Minibinder variants against Caenorhabditis elegans LGG-2

The starting design was a 71-residue helical minibinder set against LGG-2, an autophagy protein of the Atg8 family from Caenorhabditis elegans.

Starting design: MYLSRVERKYRAIERRYRAGKISEAELTRATLALLEATDRESIEIWLTPKQRAAYERKGGKGPPRYKLKNI

Target: MSGNRGGSYISGIVPSFKERRPFHERQKDVEEIRSQQPNKVPVIIERFDGERSLPLMDRCKFLVPEHITVAELMSIVRRRLQLHPQQAFFLLVNERSMVSNSMSMSNLYSQERDPDGFVYMVYTSQPAFG

The binder's N-terminal loop and first helix lay along target P55 to D58, while its second helix covered target I13, V14 and R20. Binder residues 43 to 46 ran beside a target strand, pairing backbones with K61 and L63, and the C-terminal tail rested on the target helix bearing E32 and Q36. All structures were predicted, and each effect came from comparing computed interfaces, with nothing measured.

1. The first candidate swapped D to E at position 39, in the second helix, where the aspartate touched target F17 and formed a salt bridge with R20. The swap was predicted to leave the stability of the complex about the same, and the starting design remained the baseline. Glutamate kept the salt bridge and traded F17 for target R59 and C60, so preserving the charge may have been enough.

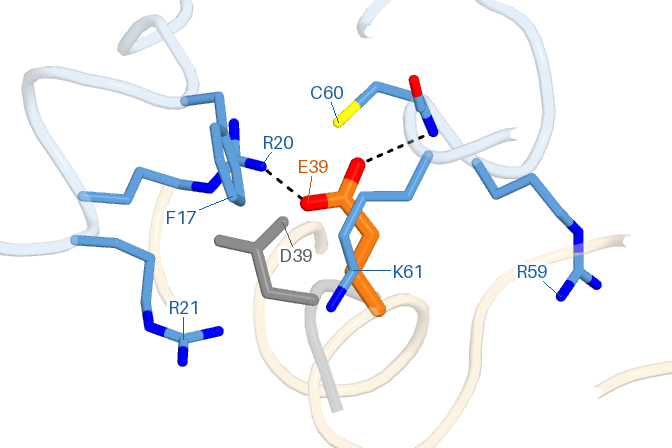
D to E at position 39, with the old side chain in gray, the new one in orange and target residues, including F17, R20, R59 and C60, in blue. Throughout, dashed lines are the polar contacts of just the one model drawn; the text counts only contacts that most of the models share.

2. At the binder's C-terminus, I to Q at position 71 replaced a side chain that leaned on target R21. This was predicted to stabilize the complex, and the candidate became the baseline. Glutamine found no lasting partner, although binder L32 and E36 gained contacts with target P15 and R20, respectively. A polar residue may suit an exposed chain end, but the local contacts did not explain the gain.

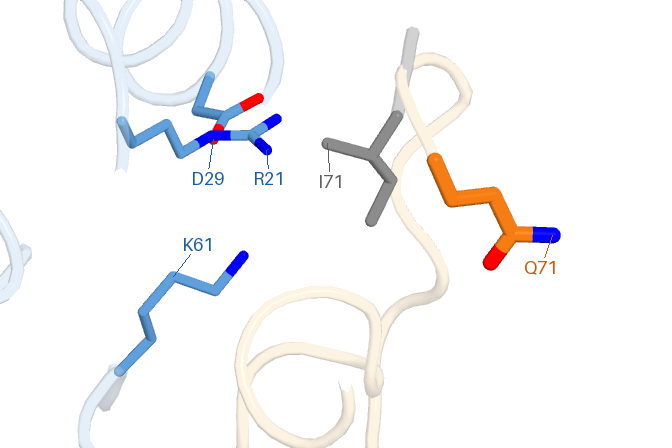
I to Q at position 71, with target R21, D29 and K61.

3. The swap of W to Q at position 46 removed a loop tryptophan that lay against target F62, V64, L73 and I76. It was predicted to destabilize the complex and was dropped. Glutamine only grazed target K40 and P65, the backbone pairing of this position with L63 disappeared, and the binder shifted. A polar amide was probably a poor cover for this hydrophobic patch.

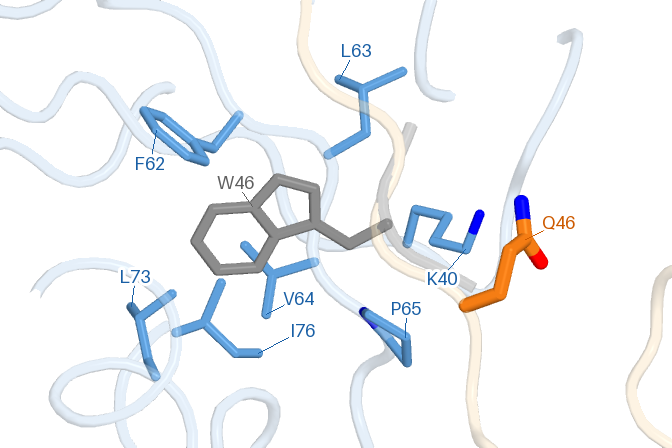
W to Q at position 46, with target K40, F62, L63, V64, P65, L73 and I76.

4. In the tail, Y to R at position 66 replaced a tyrosine that touched target E32 and Q36 and hydrogen-bonded to E32. The prediction was that this probably destabilized the complex, so tyrosine stayed. Arginine hydrogen-bonded to Q36 but lost E32, despite their opposite charges. The flat ring may have fitted the helix surface better than a flexible chain.

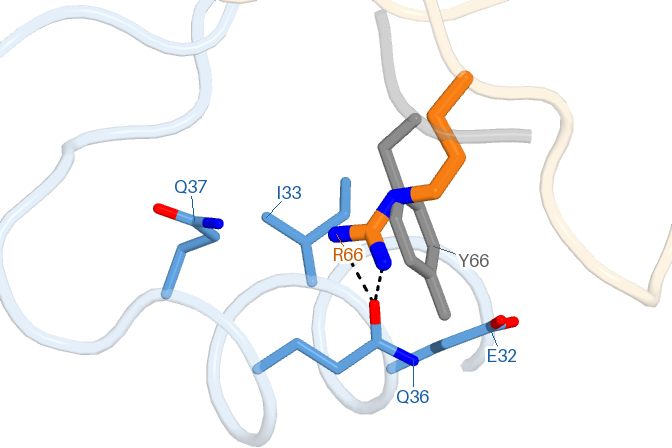
Y to R at position 66, with target E32, I33, Q36 and Q37.

5. Further along the tail, L to I at position 68 altered a residue resting on target D29, E32 and I33. Little change in stability was predicted, and the baseline stood. Isoleucine retained D29 and I33 while losing E32, which suggested that either aliphatic shape could serve here.

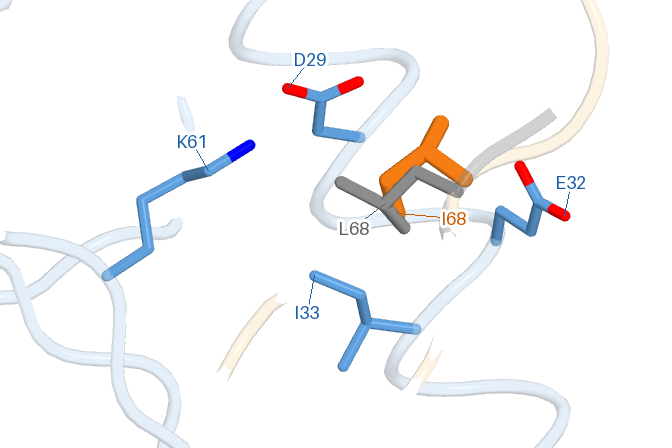
L to I at position 68, with target D29, E32, I33 and K61.

6. The swap of L to V at position 3 shortened an N-terminal loop residue that only brushed target P55. It was predicted to be roughly neutral and was not kept. Valine made no consistent contact with the target, and there was presumably little to lose at so peripheral a position.

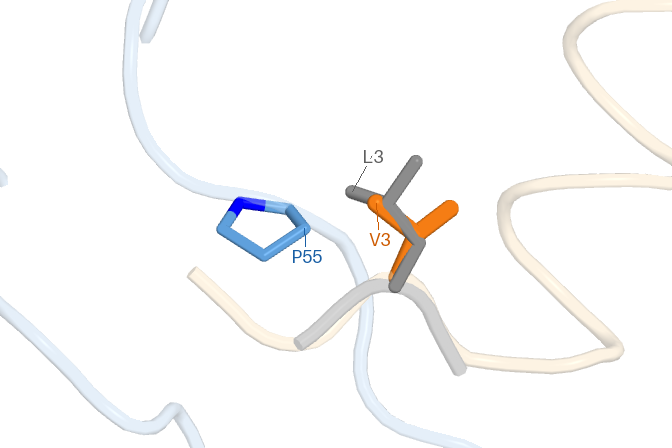
L to V at position 3, with target P55.

7. In the second helix, L to M at position 27 changed a side chain that sat against target I13. The complex was predicted to be destabilized, and leucine was retained. Methionine did not hold that contact, and the binder moved, with its first two residues losing contacts to target P55, L81 and L83. The branched leucine may have helped seat the helix in a way that the more flexible methionine could not.

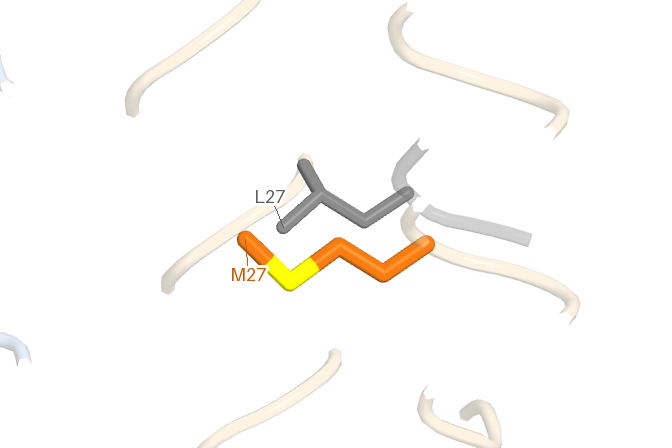
L to M at position 27, with the old binder laid onto the new pose and no target residue near enough to draw.

8. Next door, T to R at position 28 replaced a threonine that scarcely reached target I13. The swap was predicted to stabilize the complex and was carried forward. Arginine lay along I13 and hydrogen-bonded to the backbone of target G12. Its length probably let it offer both a nonpolar stem and a hydrogen-bonding tip to this target loop.

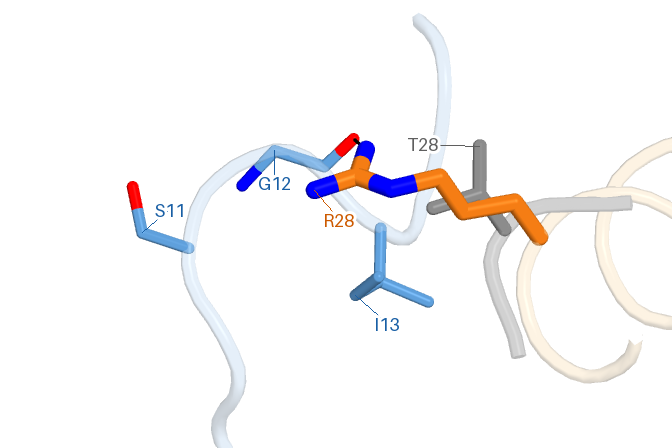
T to R at position 28, with target S11, G12 and I13.

9. This candidate swapped W to I at position 46, where the indole covered target F62, V64, L73 and I76. It was predicted to stabilize the complex and became the baseline. Isoleucine gave up L73 but kept the rest, added close contact with target L63 and P65, and preserved the backbone pairing with L63. Taken with the glutamine result, this suggested that the site needed hydrophobic character more than bulk. A beta-branched residue may also have favored the extended backbone.

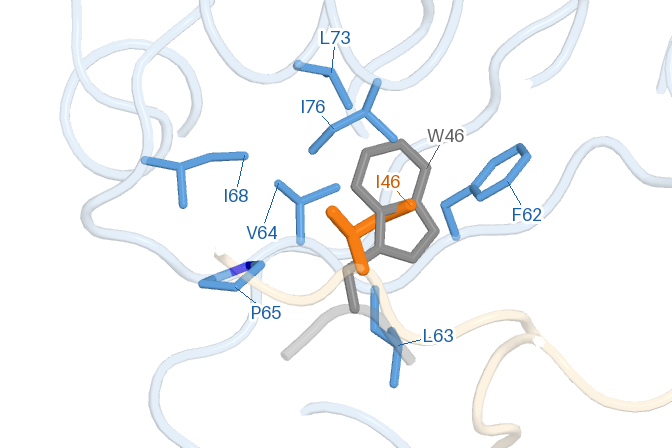
W to I at position 46, with target F62, L63, V64, P65, L73 and I76.

10. The swap of T to V at position 31 put a methyl group in place of a hydroxyl where the second helix met target I13 and V14. Predicted stability hardly moved, and threonine stayed. Valine touched the same residues, so their shared shape probably mattered more than the hydroxyl.

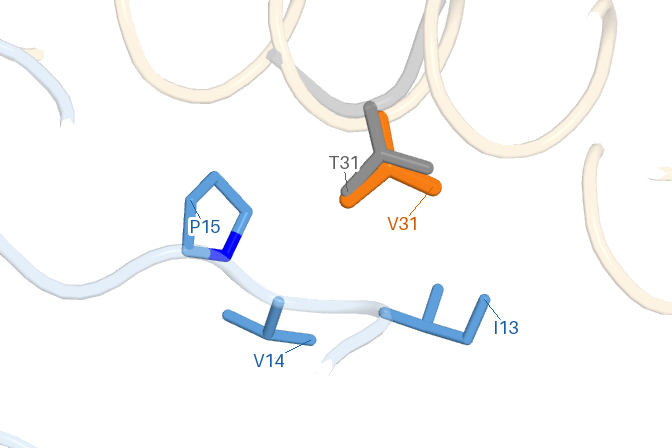
T to V at position 31, with target I13, V14 and P15.

11. In the same helix, E to L at position 36 removed an acidic side chain lying against target R20. This was predicted neither to stabilize nor to destabilize the complex appreciably, and it was not adopted. Leucine also lay against R20. The glutamate had formed no salt bridge there, which may be why its charge was dispensable.

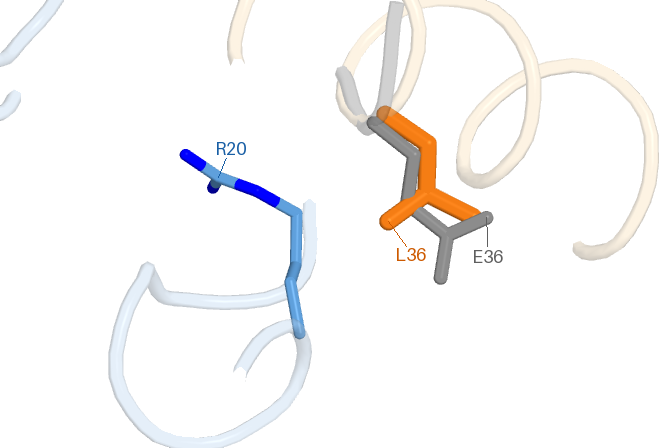
E to L at position 36, with target R20.

12. Near the end of the tail, N to W at position 70 enlarged a residue in faint contact with target K28, D29 and E32. The complex was predicted to be about as stable as before, leaving the baseline unchanged. Tryptophan spread over those residues as well as target R21 and E25, and hydrogen-bonded to D29. Meanwhile, binder I46 lost its packing against target L63 and P65, which may have offset the added surface.

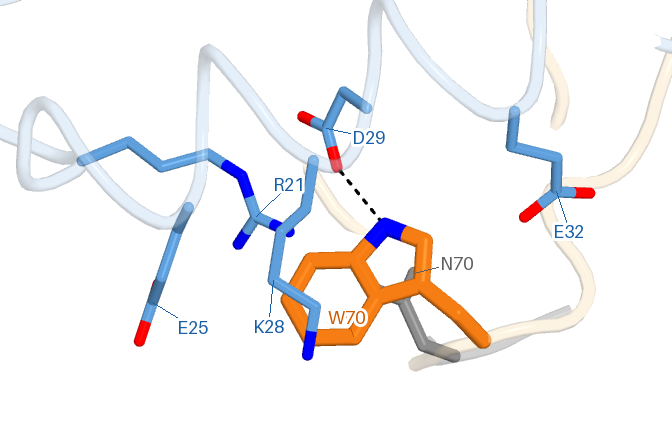
N to W at position 70, with target R21, E25, K28, D29 and E32.

13. In the first helix, V to E at position 6 replaced a valine that nestled against target L56 and D58 and hydrogen-bonded to D58 through its backbone. The swap was predicted to destabilize the complex and was set aside. Glutamate lost both L56 and the hydrogen bond, its charge sat close to D58, and the binder changed position. Repulsion between the carboxylates and the loss of nonpolar contact were the likely causes.

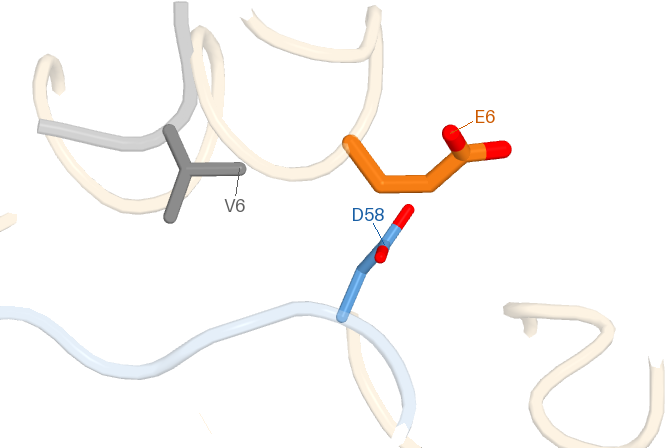
V to E at position 6, with target D58 and the old binder laid onto the new pose.

14. The swap of Y to H at position 2 changed an N-terminal loop residue that touched target Q82. It was predicted to destabilize the complex strongly, so tyrosine remained. Histidine still touched Q82, but the binder settled differently, with binder Y10 losing target I13 and binder D39 no longer pressed against target R20. The larger ring may have helped hold the binder in place, though the local contacts did not account for so large an effect.

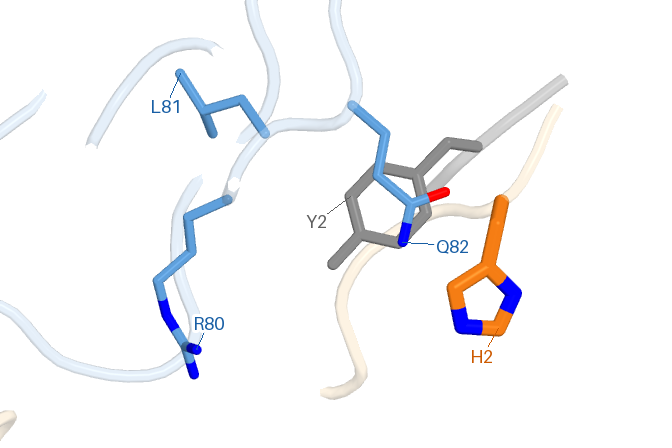
Y to H at position 2, with target R80, L81 and Q82.

15. At the start of the chain, M to V at position 1 replaced a methionine that, in this baseline, touched the target's own M1, S2 and G3. Destabilization of the complex was predicted, and the swap was dropped. Valine had no persistent partner and may have been too short. That reading was tentative, because the methionine's partners varied between models.

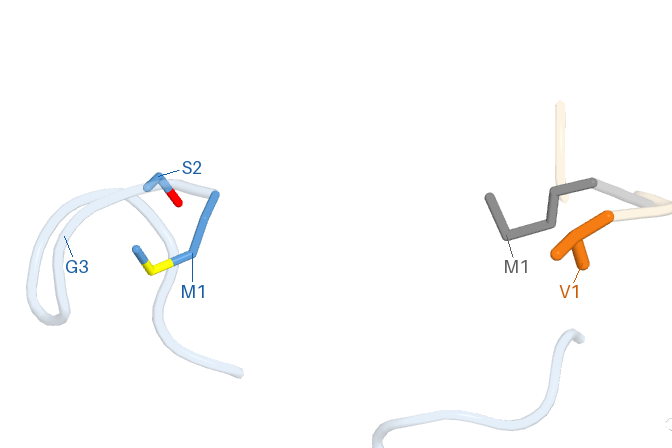
M to V at binder position 1, with target M1, S2 and G3.

16. Just after the second helix, S to G at position 42 removed the side chain of a residue that skimmed target R59. This was predicted to stabilize the complex, and the candidate became the baseline. Glycine made only slight contact with target K61, while binder E44 gained packing against R59. The extra backbone freedom may have eased the turn into the segment that paired with the target strand.

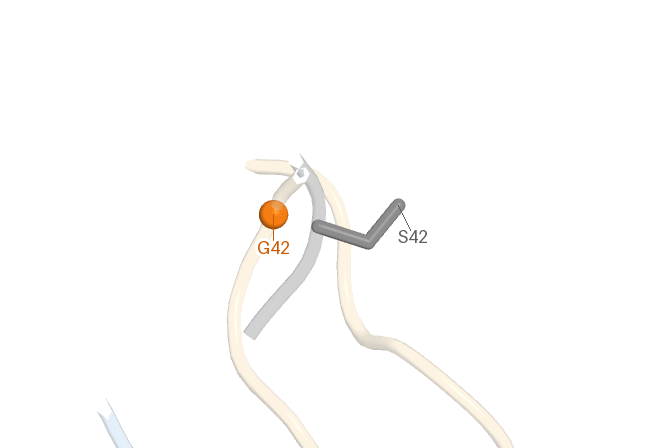
S to G at position 42, with no target residue near enough to draw.

17. Within that segment, I to E at position 43 replaced an isoleucine set among target I33, K61, F62 and L63. The swap was predicted to destabilize the complex and was not kept. Glutamate formed a salt bridge with K61 and still touched I33 and L63, but lost F62. The ion pair probably could not repay the cost of placing a charge in a largely hydrophobic site.

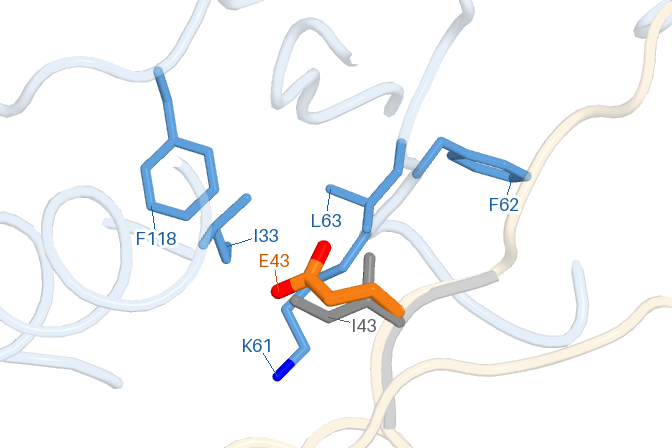
I to E at position 43, with target I33, K61, F62, L63 and F118.

18. The swap of E to W at position 36 replaced a second-helix glutamate that by now made only glancing contact with target R20. No real change in stability was predicted, and the baseline held. Tryptophan lay against R20 and hydrogen-bonded to its backbone, while binder I45 lost contact with target L63. As with leucine, the result suggested a tolerant position where side-chain identity counted for little.

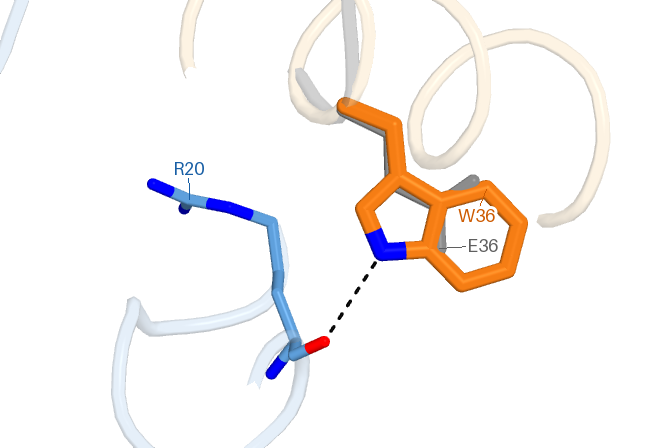
E to W at position 36, with target R20.

The best design overall was candidate 16, which combined T to R at position 28, S to G at position 42, W to I at position 46 and I to Q at position 71. Together these swaps were predicted to stabilize the complex greatly relative to the start, and the interface was modelled with confidence.

Final design: MYLSRVERKYRAIERRYRAGKISEAELRRATLALLEATDREGIEIILTPKQRAAYERKGGKGPPRYKLKNQ

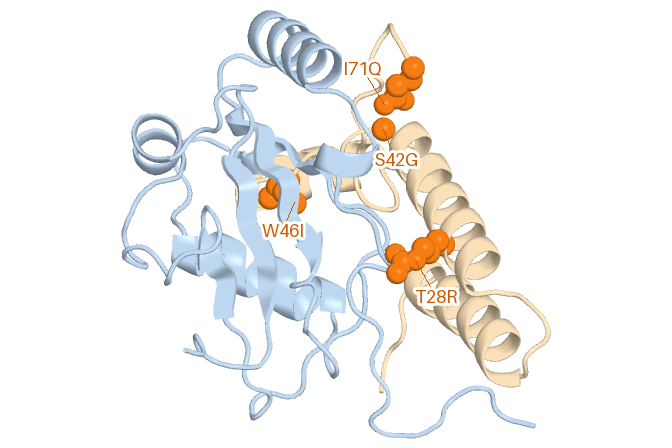
The whole final complex, with the target in pale blue, the binder in pale orange and the side chains that differ from the start as orange spheres.

The predictions favored a binder that paired an extended segment with target K61 to L63 and presented hydrophobic side chains at positions 43 and 46, with isoleucine the best of those tried at each. Glycine was preferred just before this segment, at position 42. Binder E44, which was never varied, formed salt bridges with target R59 and R80.

Around that core, the models favored binder L27 and R28 against the target loop at G12 and I13, and accepted either acidic residue at position 39 opposite target R20. At the binder's ends they preferred M1, V6 and especially Y2, along with glutamine at position 71 and probably tyrosine at position 66. Positions 3, 31, 36, 68 and 70 tolerated the swaps tried, and added bulk at 36 or 70 brought no predicted benefit. The changes to avoid, by these predictions, were a negative charge beside target D58, polar or charged side chains at binder positions 43 and 46, methionine at position 27, and the smaller replacements tried at positions 1 and 2.